# Stepwise changes to a nanobody against an Hsp90 ATPase activator homologue

The starting design was a 119-residue nanobody (VHH) modelled against a Flavobacteriales target, the Activator of Hsp90 ATPase homologue 1/2-like C-terminal domain-containing protein. The target sequence may represent a single domain. All structures, and all judgements of whether a change strengthened, weakened or maintained binding, were computed rather than measured.

Target sequence: MKTRNLIQELYFNVDPYVFYTALLTKKEHELFTGSEANISDALNTEFSAYSNYIKGRNVLLDPGKLIVQEWRAVEEHWPDYHYSTVQFKLKKLDNGTHLTFIHKGIPELYFESISNGWNDYYWEPLKKYFNRLAAQ

Starting nanobody: QVQLQESGGGLVQAGGSLRLSCAASGSDLSDYNMGWYRQAPGKLRELVAAIYSSGSTVYADSVKGRFTISRDNAKNTVYLQMNSLKAEDTAVYYCNARKQEGWRGRDYWGQGTQVTVSS

A model of the two together, with the target as the first chain:
């Protein structure tokens, strides 16, 4: 099966620990996505997000600095044996967070959908969520 | 497709209560995630409460303990019970329905209902 890798660079107006916590806290994840999630900040735990469309496992966690997960979408032609890997590398920059996001091993058939999906279903919702928190 | 109609908004004194309703037509909402959002003048729209198709709920911190979301699938209707209202709850309240399909679930929005809380 052919796969592709994705690398994105982004900036968020919150401290890296705030970003880290939003991704790994069930309540916050559900608030910014509007969708059910079962996720925690525990190592080697399975998670789901977007009403079970996304499934994975936390494999390496460094609070405020790094999240590494095995990751898959539930799609007809995404093989059951295959997990991609995502990395959220966080660095403090000015008063916010510079994110280097790396998604390796995306099945070629789903690359464009997954690539666009990160922007539409994570980055844009997170920016709106963090802007709302700042205005409170 | 899905059409949503909010009702129950209005003018209320601080400390009072309102119950918002969101009636749906065009589709059975039992498989939808339902939510109430609000937008005050000069502020970003925010999620207030959601009730998922599983029955699980989530609330914004600003309304937890005062607001209750519920659904009646037989009536195809979602409610927001708003108690102990405060001036900062003044906003247009929108009902949202989303059926999760792949990444992209389609959002359906109501027209909104105004809630005004006077001191």
């Amino acid at each position: 099966m052919k796969t592709r890798n994705l690398i994105q660079e982004l900036y968020f107006n919150v401290d890296p620990y705030v970003f880290y916590t939003a991704l790994l806290t069930k309540k916050e994840h559900e608030l910014f996505t509007g969708s059910e999630a079962n996720i925690s900040d525990a190592l080697n735990t399975e998670f789901s997000a977007y009403s079970n469309y996304i499934k994975g496992r936390n494999v390496l966690l460094d609070p405020g600095k790094l999240i590494v997960q095995e990751w898959r979408a539930v799609e007809e032609h995404w093989p059951d044996y295959h997990y991609s890997t995502v990395q959220f590398k966080l660095k403090k920059l000015d008063n916010g967070t510079h994110l280097t996001f790396i998604h390796k091993g995306i099945p070629e058939l789903y690359f464009e959908s997954i690539s666009n999906g990160w922007n539409d279903y994570y980055w844009e919702p997170l920016k709106k969520y963090f802007n709302r928190l700042a205005a409170q | 497709q899905v059409q949503l109609q909010e009702s129950g908004g209005g003018l209320v004194q601080a400390g009072g209560s309102l119950r918002l309703s969101c009636a749906a037509s065009g589709s059975d909402l039992s498989d939808y995630n339902m939510g109430w959002y609000r937008q005050a003048p000069g502020k970003l729209r925010e999620l207030v409460a959601a009730i998922y198709s599983s029955g699980s709920t989530v609330y914004a911190d600003s309304v937890k303990g005062r607001f209750t979301i519920s659904r009646d699938n037989a009536k195809n209707t979602v409610y927001l019970q708003m108690n102990s209202l405060k001036a900062e709850d003044t906003a247009v309240y929108y009902c949202n329905a989303r059926k999760q399909e792949g990444w992209r679930g389609r959002d359906y929005w109501g027209q909104g209902t105004q809630v005004t809380v006077s001191s």

Numbering runs sequentially along each chain and follows no antibody scheme.

In the starting model, Trp103 of the nanobody's CDR3 lay in a largely aromatic patch formed by target Tyr50, Tyr53, Ile54, Trp71, Ile114, Gly117, Tyr121 and Tyr122. Binder Arg104 also rested on target Tyr121, while target Ser51 touched binder Gln100 and hydrogen-bonded to Asn33 of CDR1. In CDR2, Tyr52 lay against target Glu30, Ser35 and Glu36, Ser54 hydrogen-bonded to target Glu36, and Val58 met target Leu31.

From the nanobody framework, Leu47 touched target Leu31, and Leu44 and Glu46 touched target Arg132. Binder Asp61 formed a salt bridge with target Lys27, which also lay near the like-charged binder Lys64.

Each round modified the best design so far, called the reference, and was compared with it.

## Round 1: p.Gly102Ala and p.Trp103Tyr

Two adjacent CDR3 residues changed: Gly102, which grazed target Tyr53, and Trp103, which occupied the aromatic patch. The result was a large predicted loss, and the starting design remained the reference. The variant could not be placed reliably on the target. A smaller ring may have covered the patch poorly, or alanine may have restricted the loop, but this round could not separate the two.

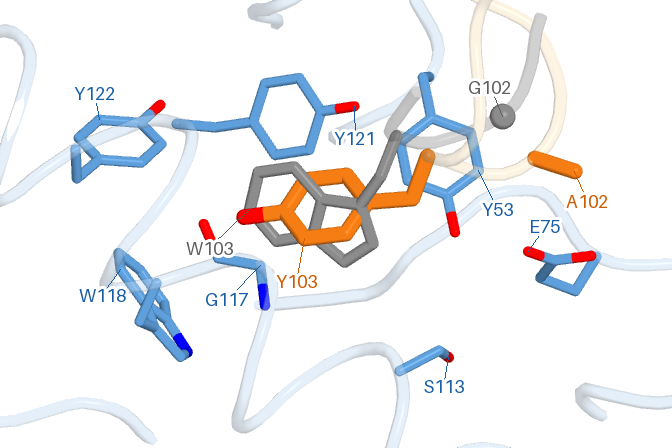
Binder p.Gly102Ala and p.Trp103Tyr, with old side chains in gray, new ones in orange and target residues, including Tyr53, Trp118, Tyr121 and Tyr122, in blue. Only one of the repeated predictions is pictured each time, with dashes for its possible hydrogen bonds; the text goes by what most predictions agree on, which may be fewer bonds.

## Round 2: p.Gly105Leu

Leucine replaced CDR3 Gly105, which had no consistent target contact. The change was predicted to impair binding and was dropped. No dependable binding mode emerged, possibly because a bulky side chain here disturbed the loop that presented Trp103.

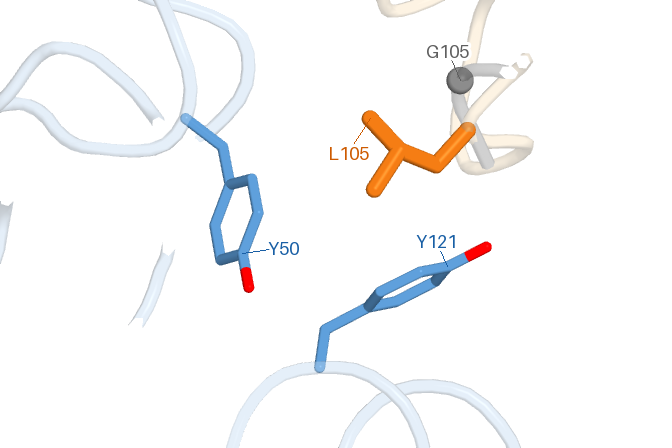
Binder p.Gly105Leu with target Tyr50 and Tyr121.

## Round 3: p.Tyr59Arg and p.Trp103Ser

CDR2 Tyr59, in light contact with target Lys27 and Leu31, became arginine, while binder Trp103 in the aromatic patch became serine. The pair was predicted to be strongly deleterious, so the reference stood. The modelled position was too uncertain to assign contacts. Small, polar serine probably left much of the patch uncovered, although the arginine may also have contributed.

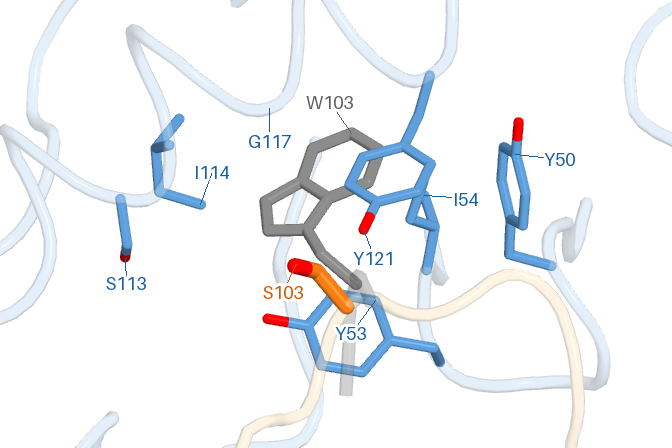
Binder p.Trp103Ser among target residues including Tyr50, Tyr53, Ile54 and Tyr121.

## Round 4: p.Arg98Ile

CDR3 Arg98, which only brushed target Thr33, Gly34 and Ser35, became isoleucine. This gave a predicted gain, and the variant became the reference. Ile98 made no persistent target contact, but binder Arg104 acquired a hydrogen bond to the backbone of target Thr33. The benefit may therefore have been indirect, arising from how this particular CDR3 sequence settled against the target.

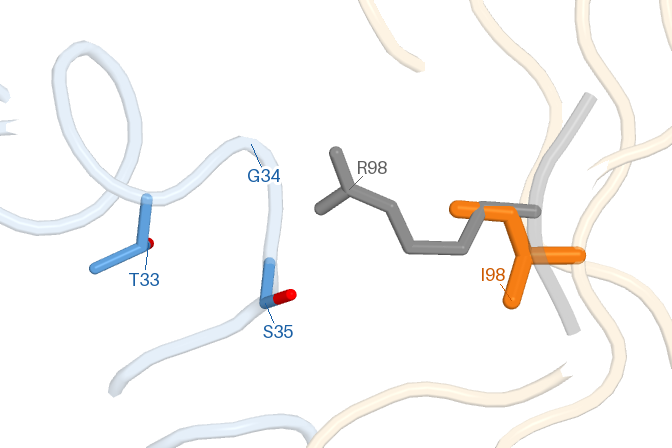
Binder p.Arg98Ile beside target Thr33, Gly34 and Ser35.

## Round 5: p.Ser56Arg

Arginine replaced CDR2 Ser56, which lightly touched target Lys26 and Glu36. A large loss was predicted, and the change was discarded. The variant had no well-defined placement. Although arginine can pair with glutamate, its length may have crowded this site, or its charge may have been repelled by target Lys26.

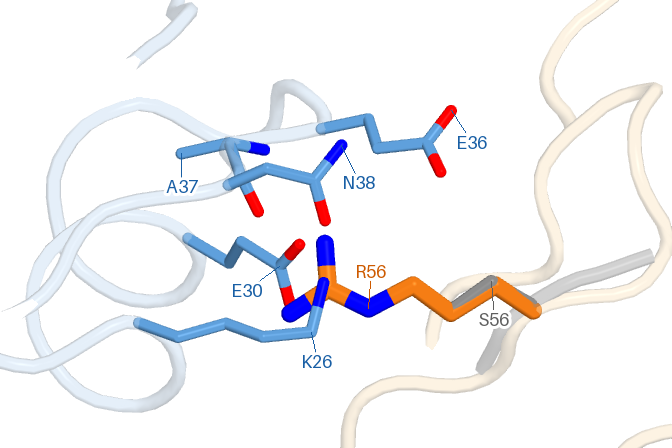
Binder p.Ser56Arg laid onto the earlier design's pose, with target residues including Lys26, Glu30 and Glu36.

## Round 6: p.Trp103Tyr

Binder Trp103, seated in the aromatic patch, became tyrosine, this time with no accompanying change. The substitution was predicted to impair binding severely and was not kept. Again, no reliable complex was obtained. An aromatic ring alone was evidently insufficient, which suggested that the patch needed the broad, two-ring surface of tryptophan.

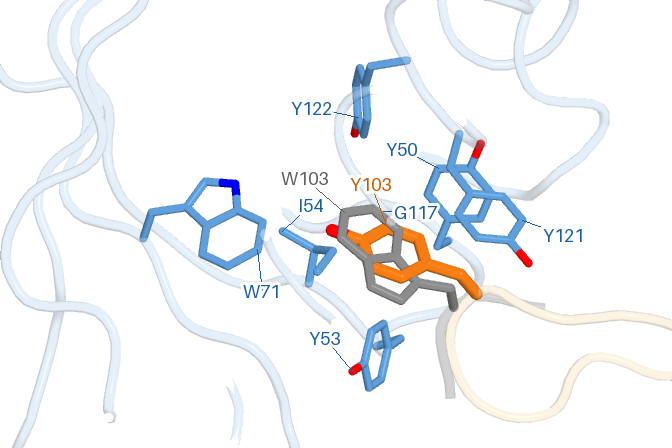
Binder p.Trp103Tyr with target residues including Tyr50, Tyr53, Trp71 and Tyr122.

## Round 7: p.Tyr52Phe and p.Gly105Ala

CDR2 Tyr52, lying against target Glu30, Ser35 and Glu36, lost its hydroxyl, and CDR3 Gly105, without a stable contact, acquired a methyl group. Together the changes were predicted to be beneficial, and both entered the reference.

Phe52 kept the same target neighbours, and Ala105 just reached target Tyr121. Binder Leu44 gained contacts with target Asn131 and Arg132. Meanwhile, binder Gln100 and Arg104 lost their hydrogen bonds to the target backbone at Tyr50 and Thr33, respectively, and Arg104 left target Tyr121. The hydroxyl thus appeared dispensable, and alanine may have fitted where leucine had been too large, but neither change could be credited alone.

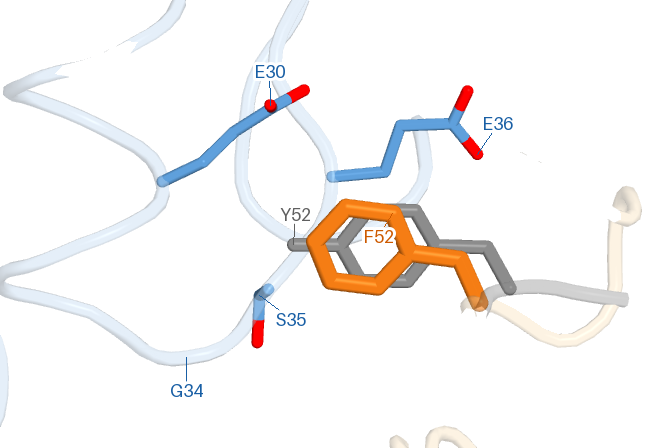
Binder p.Tyr52Phe against target Glu30, Gly34, Ser35 and Glu36.

## Round 8: p.Val58Ile and p.Trp103Phe

CDR2 Val58, by then touching target Lys27, Glu30 and Leu31, became isoleucine, and binder Trp103 in the aromatic patch became phenylalanine. The pair brought a large predicted loss and was set aside. New contacts could not be assigned with confidence. The result fitted a need for tryptophan's larger ring system, though crowding by Ile58 could not be excluded.

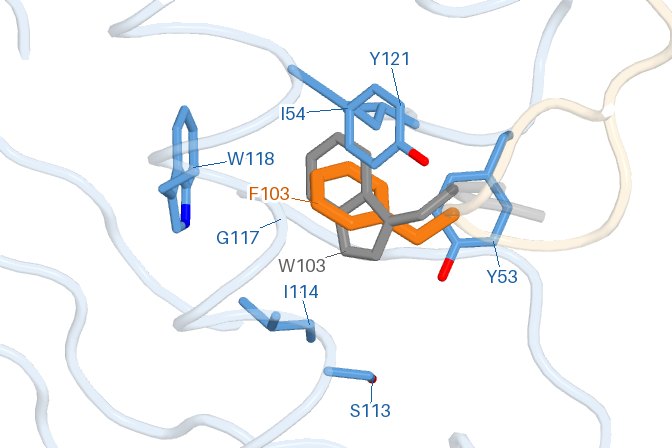
Binder p.Trp103Phe with target residues including Tyr53, Ile54, Ile114 and Tyr121.

## Round 9: p.Ser56Asp and p.Gly102Tyr

Aspartate replaced binder Ser56, at the edge of target Lys26 and Glu36, and tyrosine replaced binder Gly102, which skimmed target Tyr53. Predicted binding fell sharply, leaving the reference unchanged. Tyr102 rested on target Glu75, while Asp56 placed a negative charge close to target Glu36. That repulsion may have outweighed the new contact, or losing glycine may have strained CDR3.

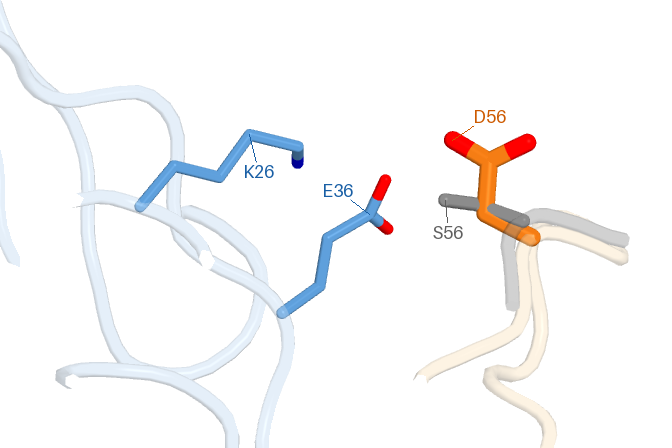
Binder p.Ser56Asp near target Lys26 and Glu36.

## Round 10: p.Phe52Arg and p.Ser54Asn

In CDR2, arginine replaced Phe52, which covered target Glu30, Ser35 and Glu36, and asparagine replaced Ser54, the hydrogen-bond partner of target Glu36. The combination was predicted to be highly deleterious and was rejected. The nanobody found no convincing orientation. Despite its acidity, this surface may have depended more on the fit of a flat ring and a short hydrogen-bonding side chain than on an opposite charge.

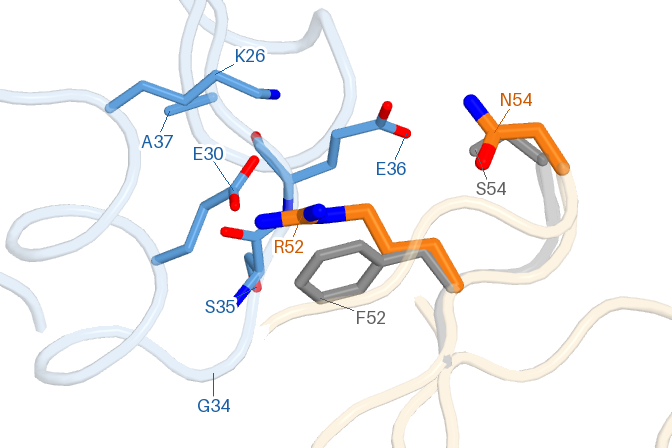
Binder p.Phe52Arg and p.Ser54Asn laid onto the earlier design's pose, with target residues including Glu30, Ser35 and Glu36.

## Round 11: p.Ser54Ala

This change removed the hydroxyl through which binder Ser54 bonded to target Glu36. A loss was predicted, so serine stayed. Ala54 made only marginal contact with the glutamate, which instead accepted a hydrogen bond from binder Ser56. The substitute bond apparently did not make up for the original.

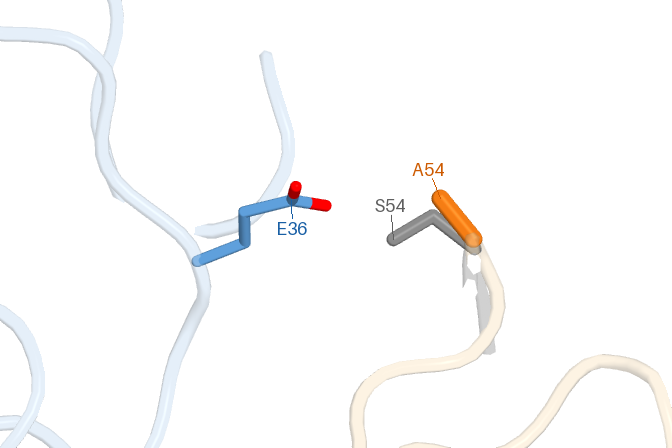
Binder p.Ser54Ala beside target Glu36.

## Round 12: p.Phe52Val and p.Gly102Leu

Binder Phe52, against target Glu30, Ser35 and Glu36, became valine, and binder Gly102, in slight contact with target Tyr53, became leucine. The changes were predicted to impair binding greatly, and neither was carried forward. The bound arrangement was unresolved. Valine may have lacked the reach of the ring, but every variant replacing Gly102 had also fared badly, always alongside another change.

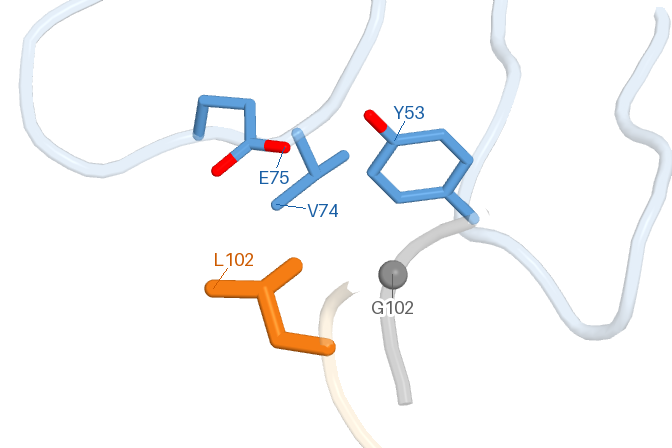
Binder p.Gly102Leu laid onto the earlier design's pose, with target Tyr53, Val74 and Glu75.

## Round 13: p.Ser54His

Histidine replaced binder Ser54, which hydrogen-bonded to target Glu36. The predicted loss was large, and the reference was retained. No trustworthy placement was found. Histidine can donate a hydrogen bond yet fared worse than alanine, suggesting that there was too little room for its ring.

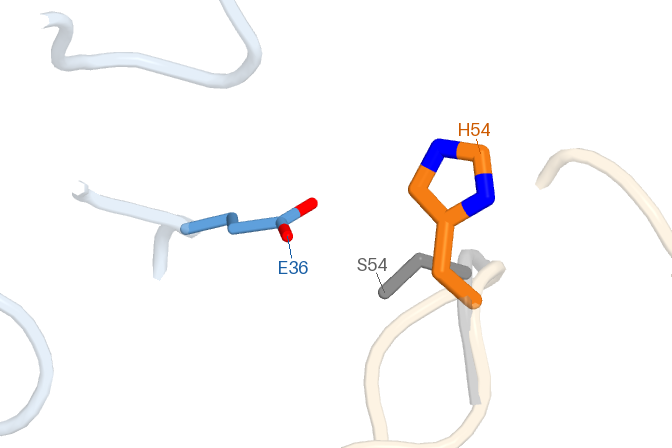
Binder p.Ser54His with target Glu36.

## Round 14: p.Phe52Ile and p.Ala105Ser

Isoleucine replaced binder Phe52, which lay on target Glu30, Ser35 and Glu36, and serine replaced binder Ala105, which grazed target Tyr121. This pair was predicted to be strongly deleterious and was dropped. The model left the interface uncertain. As with valine, a branched side chain may have been a poor substitute for a flat ring, although the effect of Ser105 was not isolated.

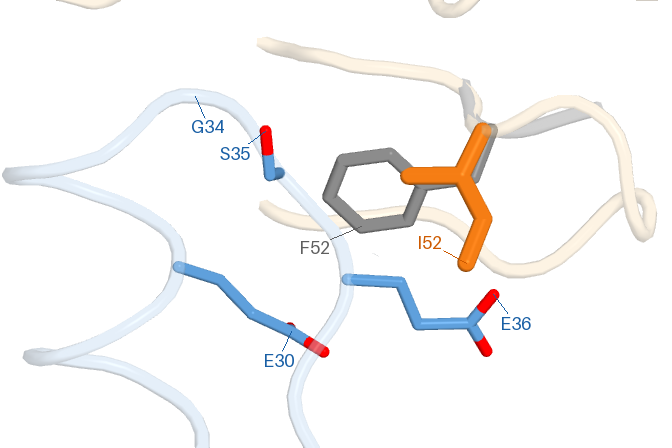
Binder p.Phe52Ile laid onto the earlier design's pose, with target Glu30, Gly34, Ser35 and Glu36.

## Round 15: p.Ile98Arg and p.Lys99Leu

CDR3 Ile98, by then faintly touching target Gly34, reverted to arginine, and its neighbour Lys99, with no lasting target contact, became leucine. The pair was predicted to improve binding and became the reference.

Arg98 now hydrogen-bonded to the backbone of target Thr33. Leu99 made no consistent contact, and binder Leu44 lost its contacts with target Asn131 and Arg132. Since removing the same arginine had helped in round 4, its value probably depended on the surrounding sequence. Leu99 or the round 7 changes may have helped position it.

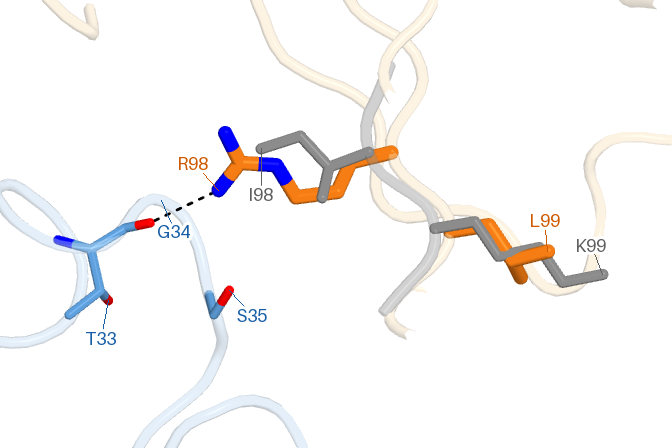
Binder p.Ile98Arg and p.Lys99Leu with target Thr33, Gly34 and Ser35.

## The resulting design: p.Tyr52Phe, p.Lys99Leu and p.Gly105Ala

The round 15 variant was the best overall, with a large predicted gain over the start and a moderately confident modelled interface. With Arg98 restored, it differed from the start only at positions 52, 99 and 105.

Final nanobody: QVQLQESGGGLVQAGGSLRLSCAASGSDLSDYNMGWYRQAPGKLRELVAAIFSSGSTVYADSVKGRFTISRDNAKNTVYLQMNSLKAEDTAVYYCNARLQEGWRARDYWGQGTQVTVSS

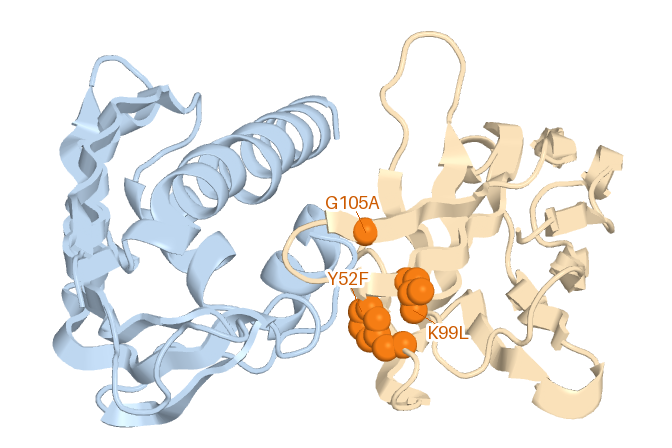
The whole final complex, with the target in pale blue, the binder in pale orange and side chains that differ from the start as orange spheres.

## What this target wants from a binder

The predictions favored tryptophan at binder position 103 to cover the target's aromatic patch. In CDR2, they favored an aromatic ring at 52 against target Glu30, Ser35 and Glu36, and a small hydrogen-bond donor, serine, at 54. Compact residues appeared to suit CDR3, with glycine at 102 and glycine or alanine at 105. Arg98, reaching the target backbone at Thr33, was favored in combination with Leu99.

The final model also used binder Asn33 and Gln100 around target Ser51, a hydrogen bond from Gln100 to target Ser35, binder Leu47 and Val58 on target Leu31, and the salt bridge from binder Asp61 to target Lys27. None of these was tested alone.

Single changes argued against tyrosine at 103, alanine or histidine at 54, arginine at 56 and leucine at 105. Less directly, paired changes argued against phenylalanine or serine at 103, non-aromatic residues at 52, replacing Gly102, and an acidic residue at 56 beside target Glu36.